Scientist: An exposed strand edge offers backbone hydrogen bonds, but water can satisfy those too. How does a binder compete while fitting the greasy and charged side chains nearby? Our target is a DUF559 domain-containing protein from Actinomycetota: MSALRRRDNVPELAVRRRLHARGLRYRVTWPVPGQRRRTIDIAFTRARVAVYIDGCFWHGCPLHGTMPRSNTAWWEAKLSANRARDASVTSQLEELGWTVMRFWEHESPDAVAERIYAVVCAPAM

The starting minibinder has 66 residues: SLLSFKEMLSFVRKSKRIKTIIVYFNKKSGTFLVGFRNSNGEEGLARLNEKEFEKVFKEIVKKVHQ

This is the structural model for those sequences.
Amino acid sequence: MSALRRRDNVPELAVRRRLHARGLRYRVTWPVPGQRRRTIDIAFTRARVAVYIDGCFWHGCPLHGTMPRSNTAWWEAKLSANRARDASVTSQLEELGWTVMRFWEHESPDAVAERIYAVVCAPAM
Amino acid sequence: SLLSFKEMLSFVRKSKRIKTIIVYFNKKSGTFLVGFRNSNGEEGLARLNEKEFEKVFKEIVKKVHQ
């Protein structure tokens, strides 16, 4: 099975299509300034908004169907680990004036695109 | 630990600028796990129903470009 075919079917593509339909321009797999091996999934370079579509945490996720019923602590630990893993990237982006947004890959692409649109098109104060 | 809706709303409103926004929707419960970090490095995390989320997110958007 080809990696290109899996990329074409990921929820990230569905979100990107909605963003494009709303007239937004963005870059994909965009290098994080100052970090060669790290990228932004969907980058709005003029608005300085960086969006990540996170892979499901296979526990607590209704779309993956294999869940311990009481794993809230596990969810919290997983979210904390993801934030720690990305802290260096997030700090660099924040220092450069970027806003960072993160969503699950299984969330509605219409809803995700709407939330991204609200942030990208928010007026500067 | 998770903030209540009122605590989260208050925290967002007192923040100068929000730099990171996490929005994770749980389809089973119909709730959102919402996290953010402001320009002072302070973080907030709360589980919100749809109505609470809408109000908190609107406030977050106001703080993105301050």

Colleague: Every structure and outcome here is computed, not measured. The binder's first strand pairs with target V100 and R102, while its second helix rests against target M101, R115 and A118. Each trial edits the binder and is compared with the baseline, the best design so far.

Scientist: Could Y to W at position 24, with V to I at position 61, weaken the interaction?

Colleague: Yes, that is predicted. Binder Y24 hydrogen-bonds to target D54 and lies against F103 and W104, while binder V61 meets target A118. Either larger replacement might crowd its site, but the variant has no reliable placement to inspect.

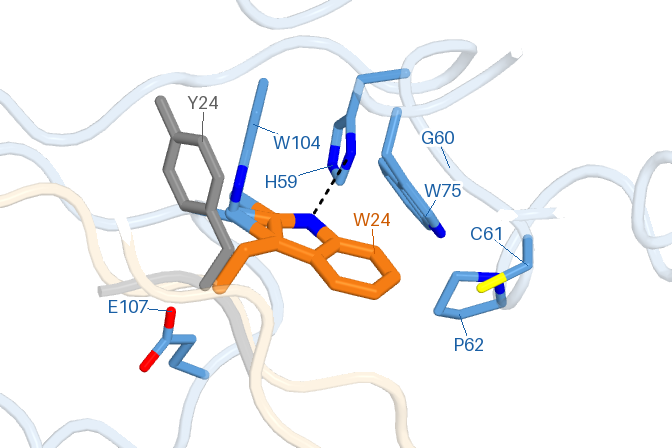
Y to W at position 24 near target W75 and W104, with the old side chain gray, the new orange and target residues blue. In every panel, a dashed line is a polar contact in that particular model; a bond that most other predictions lack is treated as absent in the text.

Scientist: Can K to L at position 28, with F to A at position 57, out-bind the baseline?

Colleague: No, it is predicted to fall far short, with uncertain placement. Binder K28, in a loop, only grazes target P62, whereas binder F57 covers target M101 and R115. Losing that ring is a plausible cause, though neither edit is isolated.

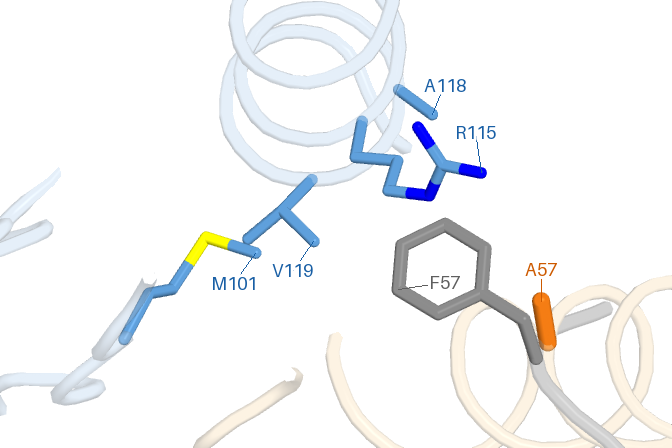
F to A at position 57, overlaid on the baseline pose near target M101 and R115.

Scientist: Does I to Q at position 18 outperform the baseline?

Colleague: No, it is expected to underperform, and its placement is unresolved. The original isoleucine, in a binder loop, only brushes target T99, so the contacts don't explain the loss.

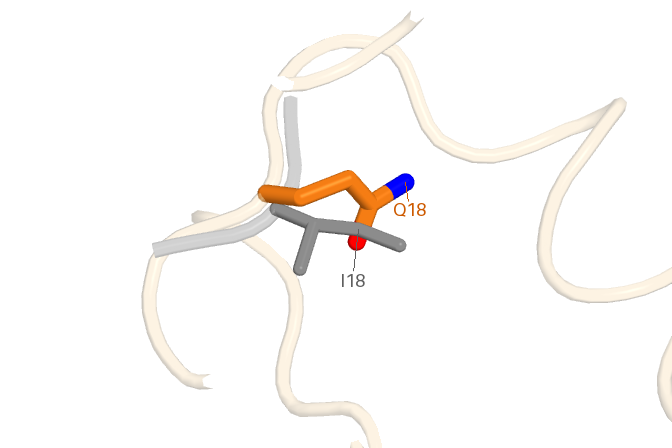
I to Q at position 18, with no target residue close enough to draw.

Scientist: Imagine I to Y at position 21 and V to A at position 23. How would affinity compare?

Colleague: Predicted affinity is far lower, with no dependable bound structure. Both original residues pair with the target backbone, and their side chains cover target M101 and F103, respectively. Enlarging one and shrinking the other may spoil that fit.

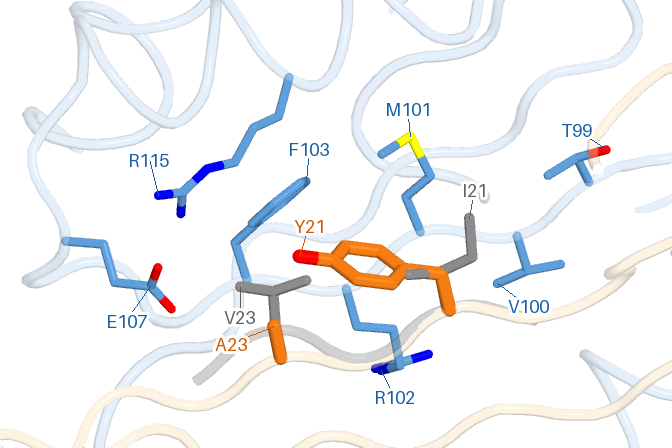
I to Y at position 21 and V to A at position 23, near target M101 and F103.

Scientist: What's the likely effect of T to K at position 20?

Colleague: A predicted loss in binding. Binder T20 hydrogen-bonds to target E94 and touches V100. Lysine could attract the glutamate, but may suit this strand less than a compact, branched residue. Its own contacts are uncertain.

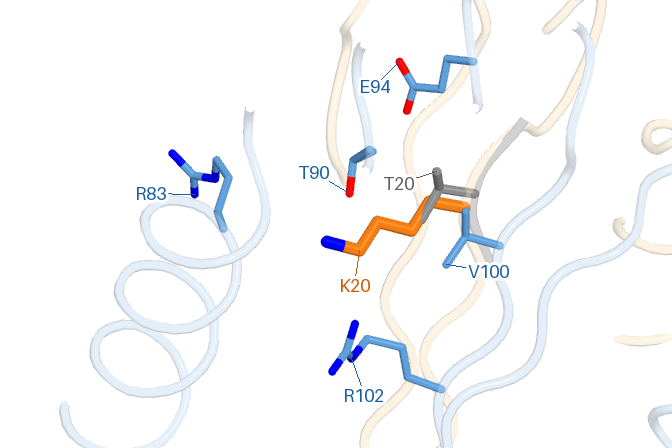
T to K at position 20, near target E94 and V100.

Scientist: Could I to Y at position 21 alone weaken the interaction?

Colleague: Yes, a large loss is predicted even with binder V23 intact. No trustworthy complex emerges, but I infer that tyrosine fits poorly where isoleucine's smaller, nonpolar side chain meets target M101.

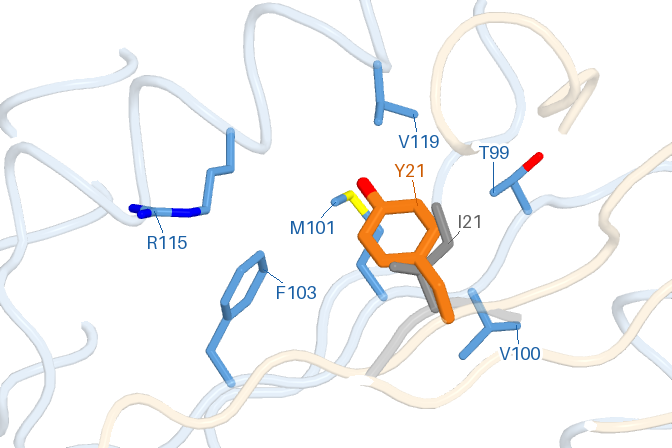
I to Y at position 21, overlaid on the baseline pose near target M101.

Scientist: Can F to Y at position 25, E to P at position 43 and H to N at position 65 beat the baseline?

Colleague: No, predicted binding falls far short, and the bound arrangement is unclear. Binder F25 and H65 hydrogen-bond to target E107 and V119, respectively, while binder E43 grazes target R83. Proline lacks a backbone NH and could disrupt the binder's third strand, but any of the edits may contribute.

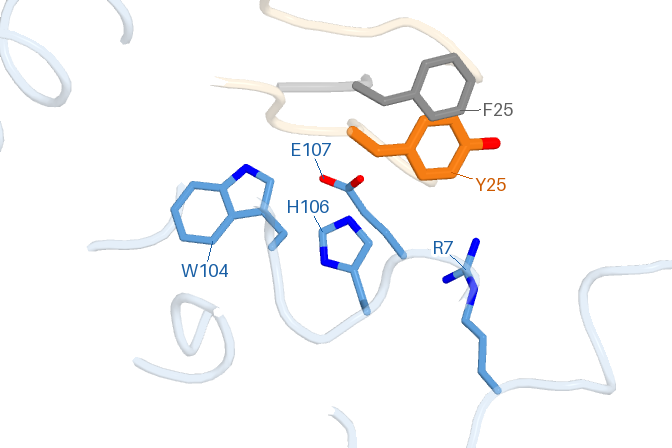
F to Y at position 25, near target H106 and E107.

Scientist: Does R to K at position 37 outperform the baseline?

Colleague: No, they are predicted to perform alike. On the binder's second strand, lysine preserves the salt bridge to target E94, suggesting that either positive side chain serves. The starting design remains the baseline.

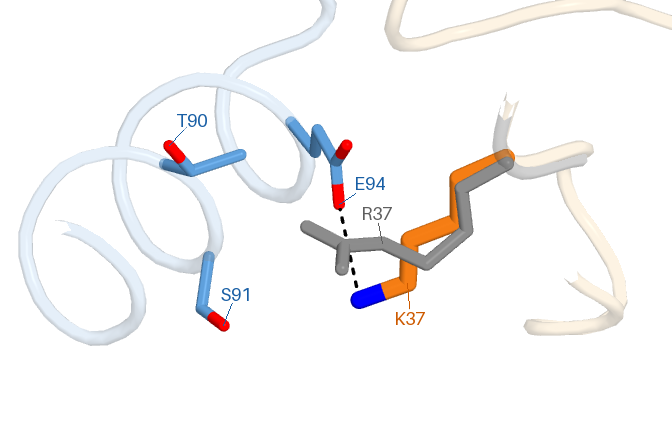
R to K at position 37, near target E94.

Scientist: Imagine I to N at position 18, Y to W at position 24 and L to H at position 45. How would affinity compare?

Colleague: It is computed to be far lower, with no settled pose. Binder I18 and L45 only skim target T99 and E76, so polar replacements might instead disturb the binder's own packing. Tryptophan also removes the hydroxyl of binder Y24, which bonds to target D54. These effects can't be separated.

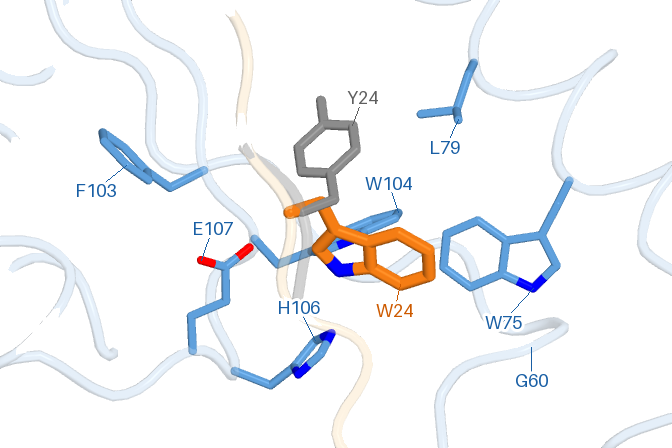
Y to W at position 24, overlaid on the baseline pose near target W75, F103 and W104.

Scientist: What's the likely effect of T to V at position 20, R to K at position 37 and E to M at position 43?

Colleague: No real change is predicted, so none is kept. Binder V20 rests against target E94 and V100 without threonine's hydrogen bond, hinting that shape matters more than the hydroxyl. Binder K37 keeps the salt bridge, and M43 makes no lasting target contact.

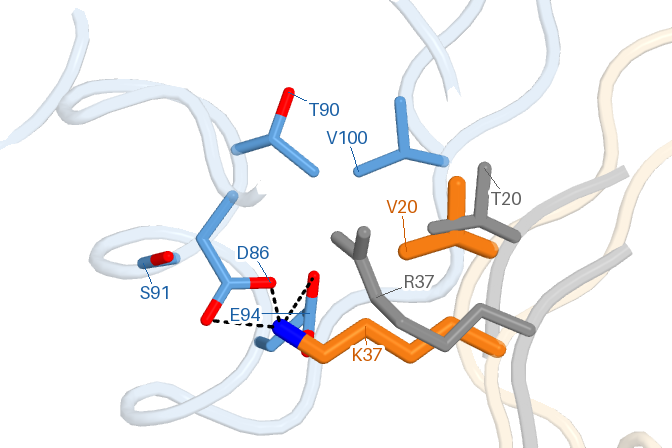
T to V at position 20 and R to K at position 37, near target E94 and V100.

Scientist: Could V to I at position 23, N to D at position 26 and F to Y at position 32 weaken the interaction?

Colleague: Unlikely; they are predicted to strengthen it greatly, and all three enter the baseline. Binder I23 keeps its backbone pairing with target R102 and its contact with F103. Binder D26 settles against target P62 and W75, where asparagine only grazes P62, while binder Y32 just brushes target R115, as phenylalanine does. Binder L2, I22 and L33 also reach target T72, L79 and W75, respectively, though binder F57 leaves target M101. Broader coverage of the target helix around W75 may explain the gain, but no single edit can take the credit.

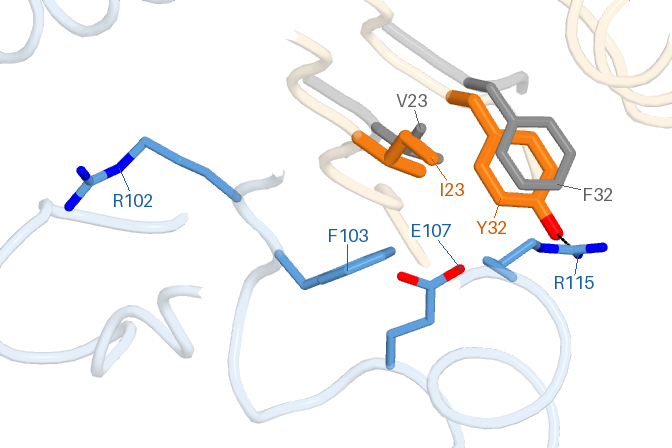
V to I at position 23 and F to Y at position 32, near target F103, E107 and R115.

Scientist: Can I to V at position 18, K to H at position 19 and Y to L at position 24 out-bind this baseline?

Colleague: No, the variant is expected to fall short. Binder L24 still touches target W75 and W104, but loses tyrosine's hydrogen bonds to target D54 and N82 and its contacts with L79 and F103. That seems the likeliest cause. However, binder H19 also gives up a hydrogen bond to the backbone of target E94, while binder V18 stays marginal beside target T99.

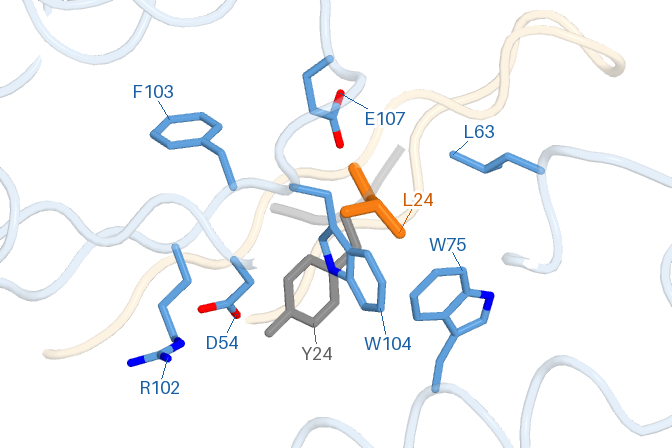
Y to L at position 24, near target D54, W75 and W104.

Scientist: Does the variant with I to Q at position 21, F to E at position 53 and H to M at position 65 outperform the baseline?

Colleague: No, its modelled binding is far worse, and it can't be placed reliably. Binder I21 and F53 lie against target M101 and R115, and binder H65 bonds to the backbone of target V119. Making two hydrophobic contact residues polar could be costly, even with glutamate near an arginine, but the individual effects are unknown.

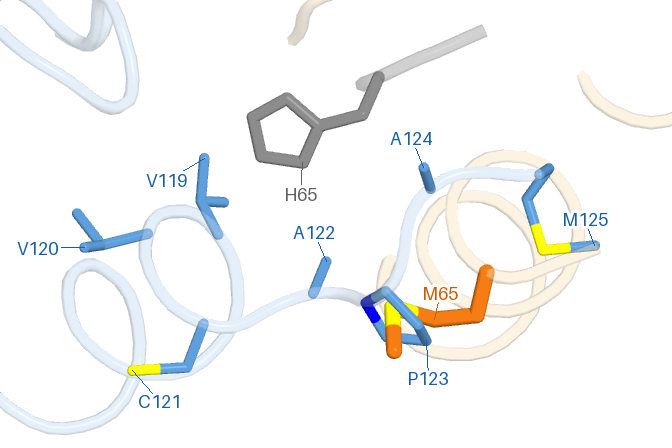
H to M at position 65, overlaid on the baseline pose near target V119 and A122.

Scientist: Imagine a binder differing from the baseline only by Y to S at position 32. How would affinity compare?

Colleague: Predicted affinity is far lower. The faint contact with target R115 disappears, and binder Y24 loses target W75. Those changes hardly explain so large a drop. Perhaps a large ring on the second strand supports the binder's own structure.

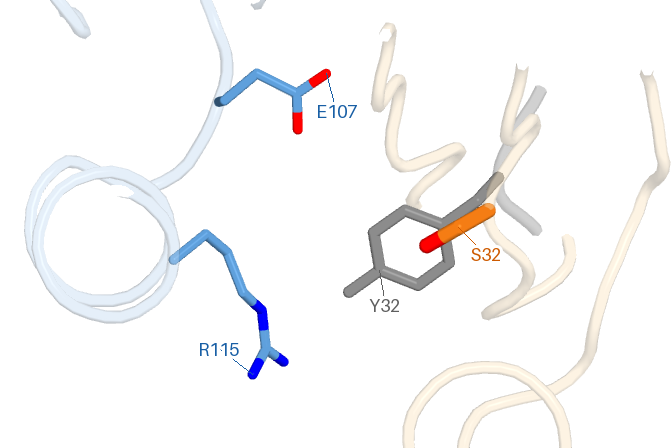
Y to S at position 32, near target E107 and R115.

Scientist: What's the likely effect of K to H at position 19 and F to L at position 36?

Colleague: A predicted gain, and both carry forward. Binder H19 keeps its backbone pairing with target V100 and still touches E94, without lysine's hydrogen bond. Neither residue at binder position 36 holds a target contact. Binder Y24 gains target K78 while binder T20 loses target V100, so the contacts offer no clear explanation.

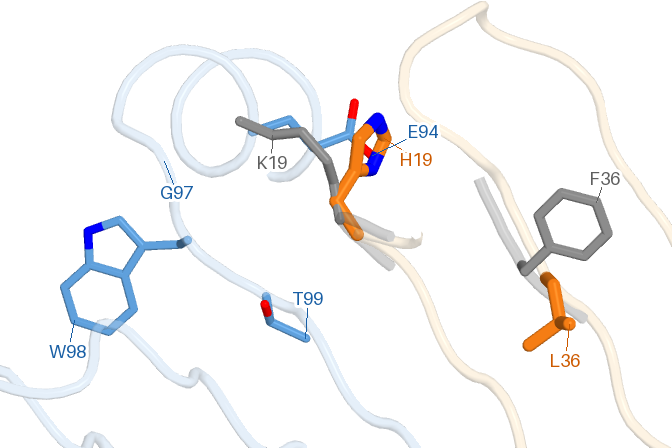
K to H at position 19 and F to L at position 36, with target E94, G97, W98 and T99.

Scientist: Could I to D at position 22 weaken the interaction?

Colleague: Unlikely; it is predicted to strengthen it, and joins the baseline. Binder I22 simply rests against target L79 and R102. Aspartate keeps those contacts, forms salt bridges with target R83 and R102, and hydrogen-bonds to W104. Binder I23 adds backbone pairing with target W104, and binder Y24 trades its hydrogen bond to target D54 for one to E105. The two arginines probably favor a negative partner over a greasy one.

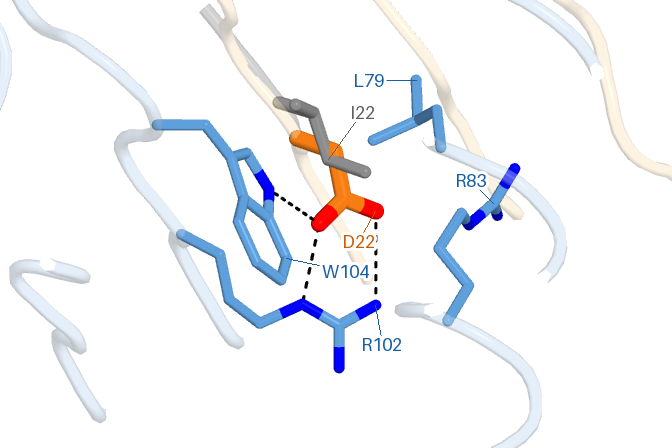
I to D at position 22, near target L79, R83, R102 and W104.

Scientist: Can T to L at position 20, with Y to H at position 32, out-bind the baseline?

Colleague: No, predicted binding falls far short, leaving the new contacts uncertain. In this baseline, binder T20 touches target T90, and binder Y32 hydrogen-bonds to target E107 and R115. Histidine may be too short to replace that tyrosine, and leucine lacks threonine's branching beside the backbone. Either could matter.

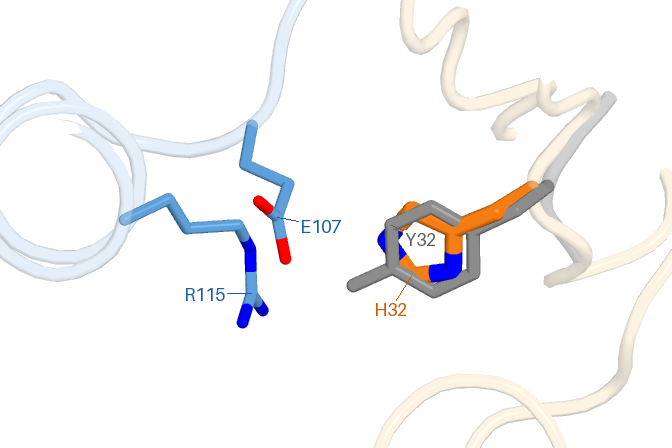
Y to H at position 32, overlaid on the baseline pose near target E107 and R115.

Scientist: Does the variant with R to L at position 17, Y to F at position 24 and F to R at position 57 outperform the baseline?

Colleague: No, it is expected to do far worse, with no convincing bound arrangement. Binder R17 hydrogen-bonds to target G97 and T99, and binder Y24 to target E105; both replacements lack polar side-chain groups. Arginine at binder position 57 would put a positive charge where phenylalanine covers target M101, V119 and the already positive R115. All three are plausible costs.

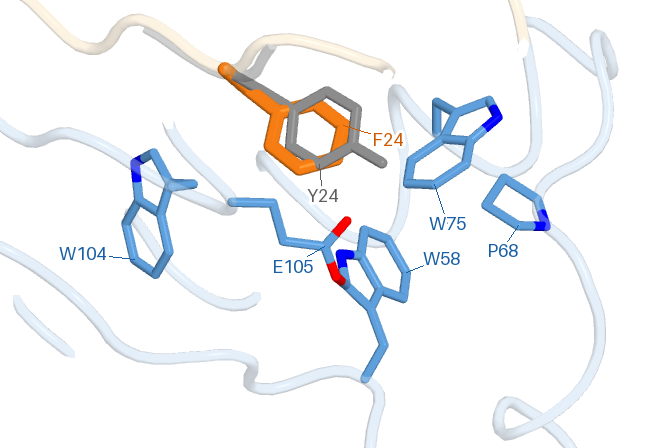
Y to F at position 24, overlaid on the baseline pose near target W58, W75, W104 and E105.

Scientist: Which design comes out best overall?

Colleague: The one carrying H19, D22, I23, D26, Y32 and L36, which is predicted to bind far better than the start and has a confidently modelled interface. Its sequence is: SLLSFKEMLSFVRKSKRIHTIDIYFDKKSGTYLVGLRNSNGEEGLARLNEKEFEKVFKEIVKKVHQ

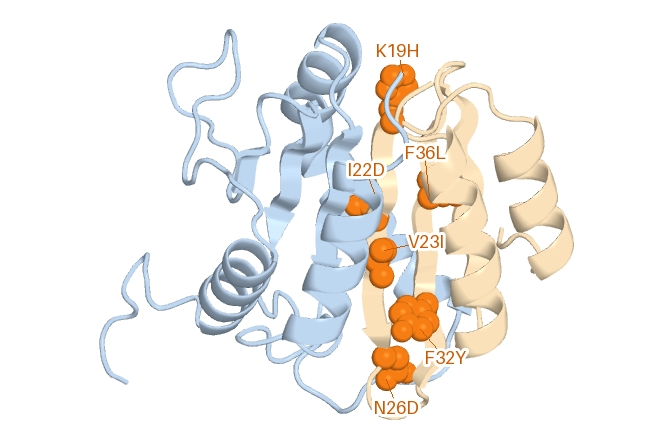
The whole final complex, with the target pale blue, the binder pale orange and side chains that differ from the start as orange spheres.

Scientist: So what does this target want from a binder?

Colleague: The predictions favor a binder strand, positions 19 to 25, paired with the target backbone from V100 to E105. Along it, they favor a compact, branched residue at 20, aliphatic side chains at 21 and 23 against target M101 and F103, and aspartate at 22 for target R83 and R102. Tyrosine at binder position 24 offers both a ring for the target's tryptophans and a hydrogen bond.

Around that strand, they favor binder Y32 beside target E107 and R115, a positive residue at 37 for target E94, and a hydrophobic helix face, binder F53, F57 and V61, against target R115 to V119. They argue against tyrosine at binder position 21, serine at 32, lysine at 20 and glutamine at 18. Less certainly, because those edits come in combinations, they also discourage replacing binder Y24 or removing the helix's aromatic rings.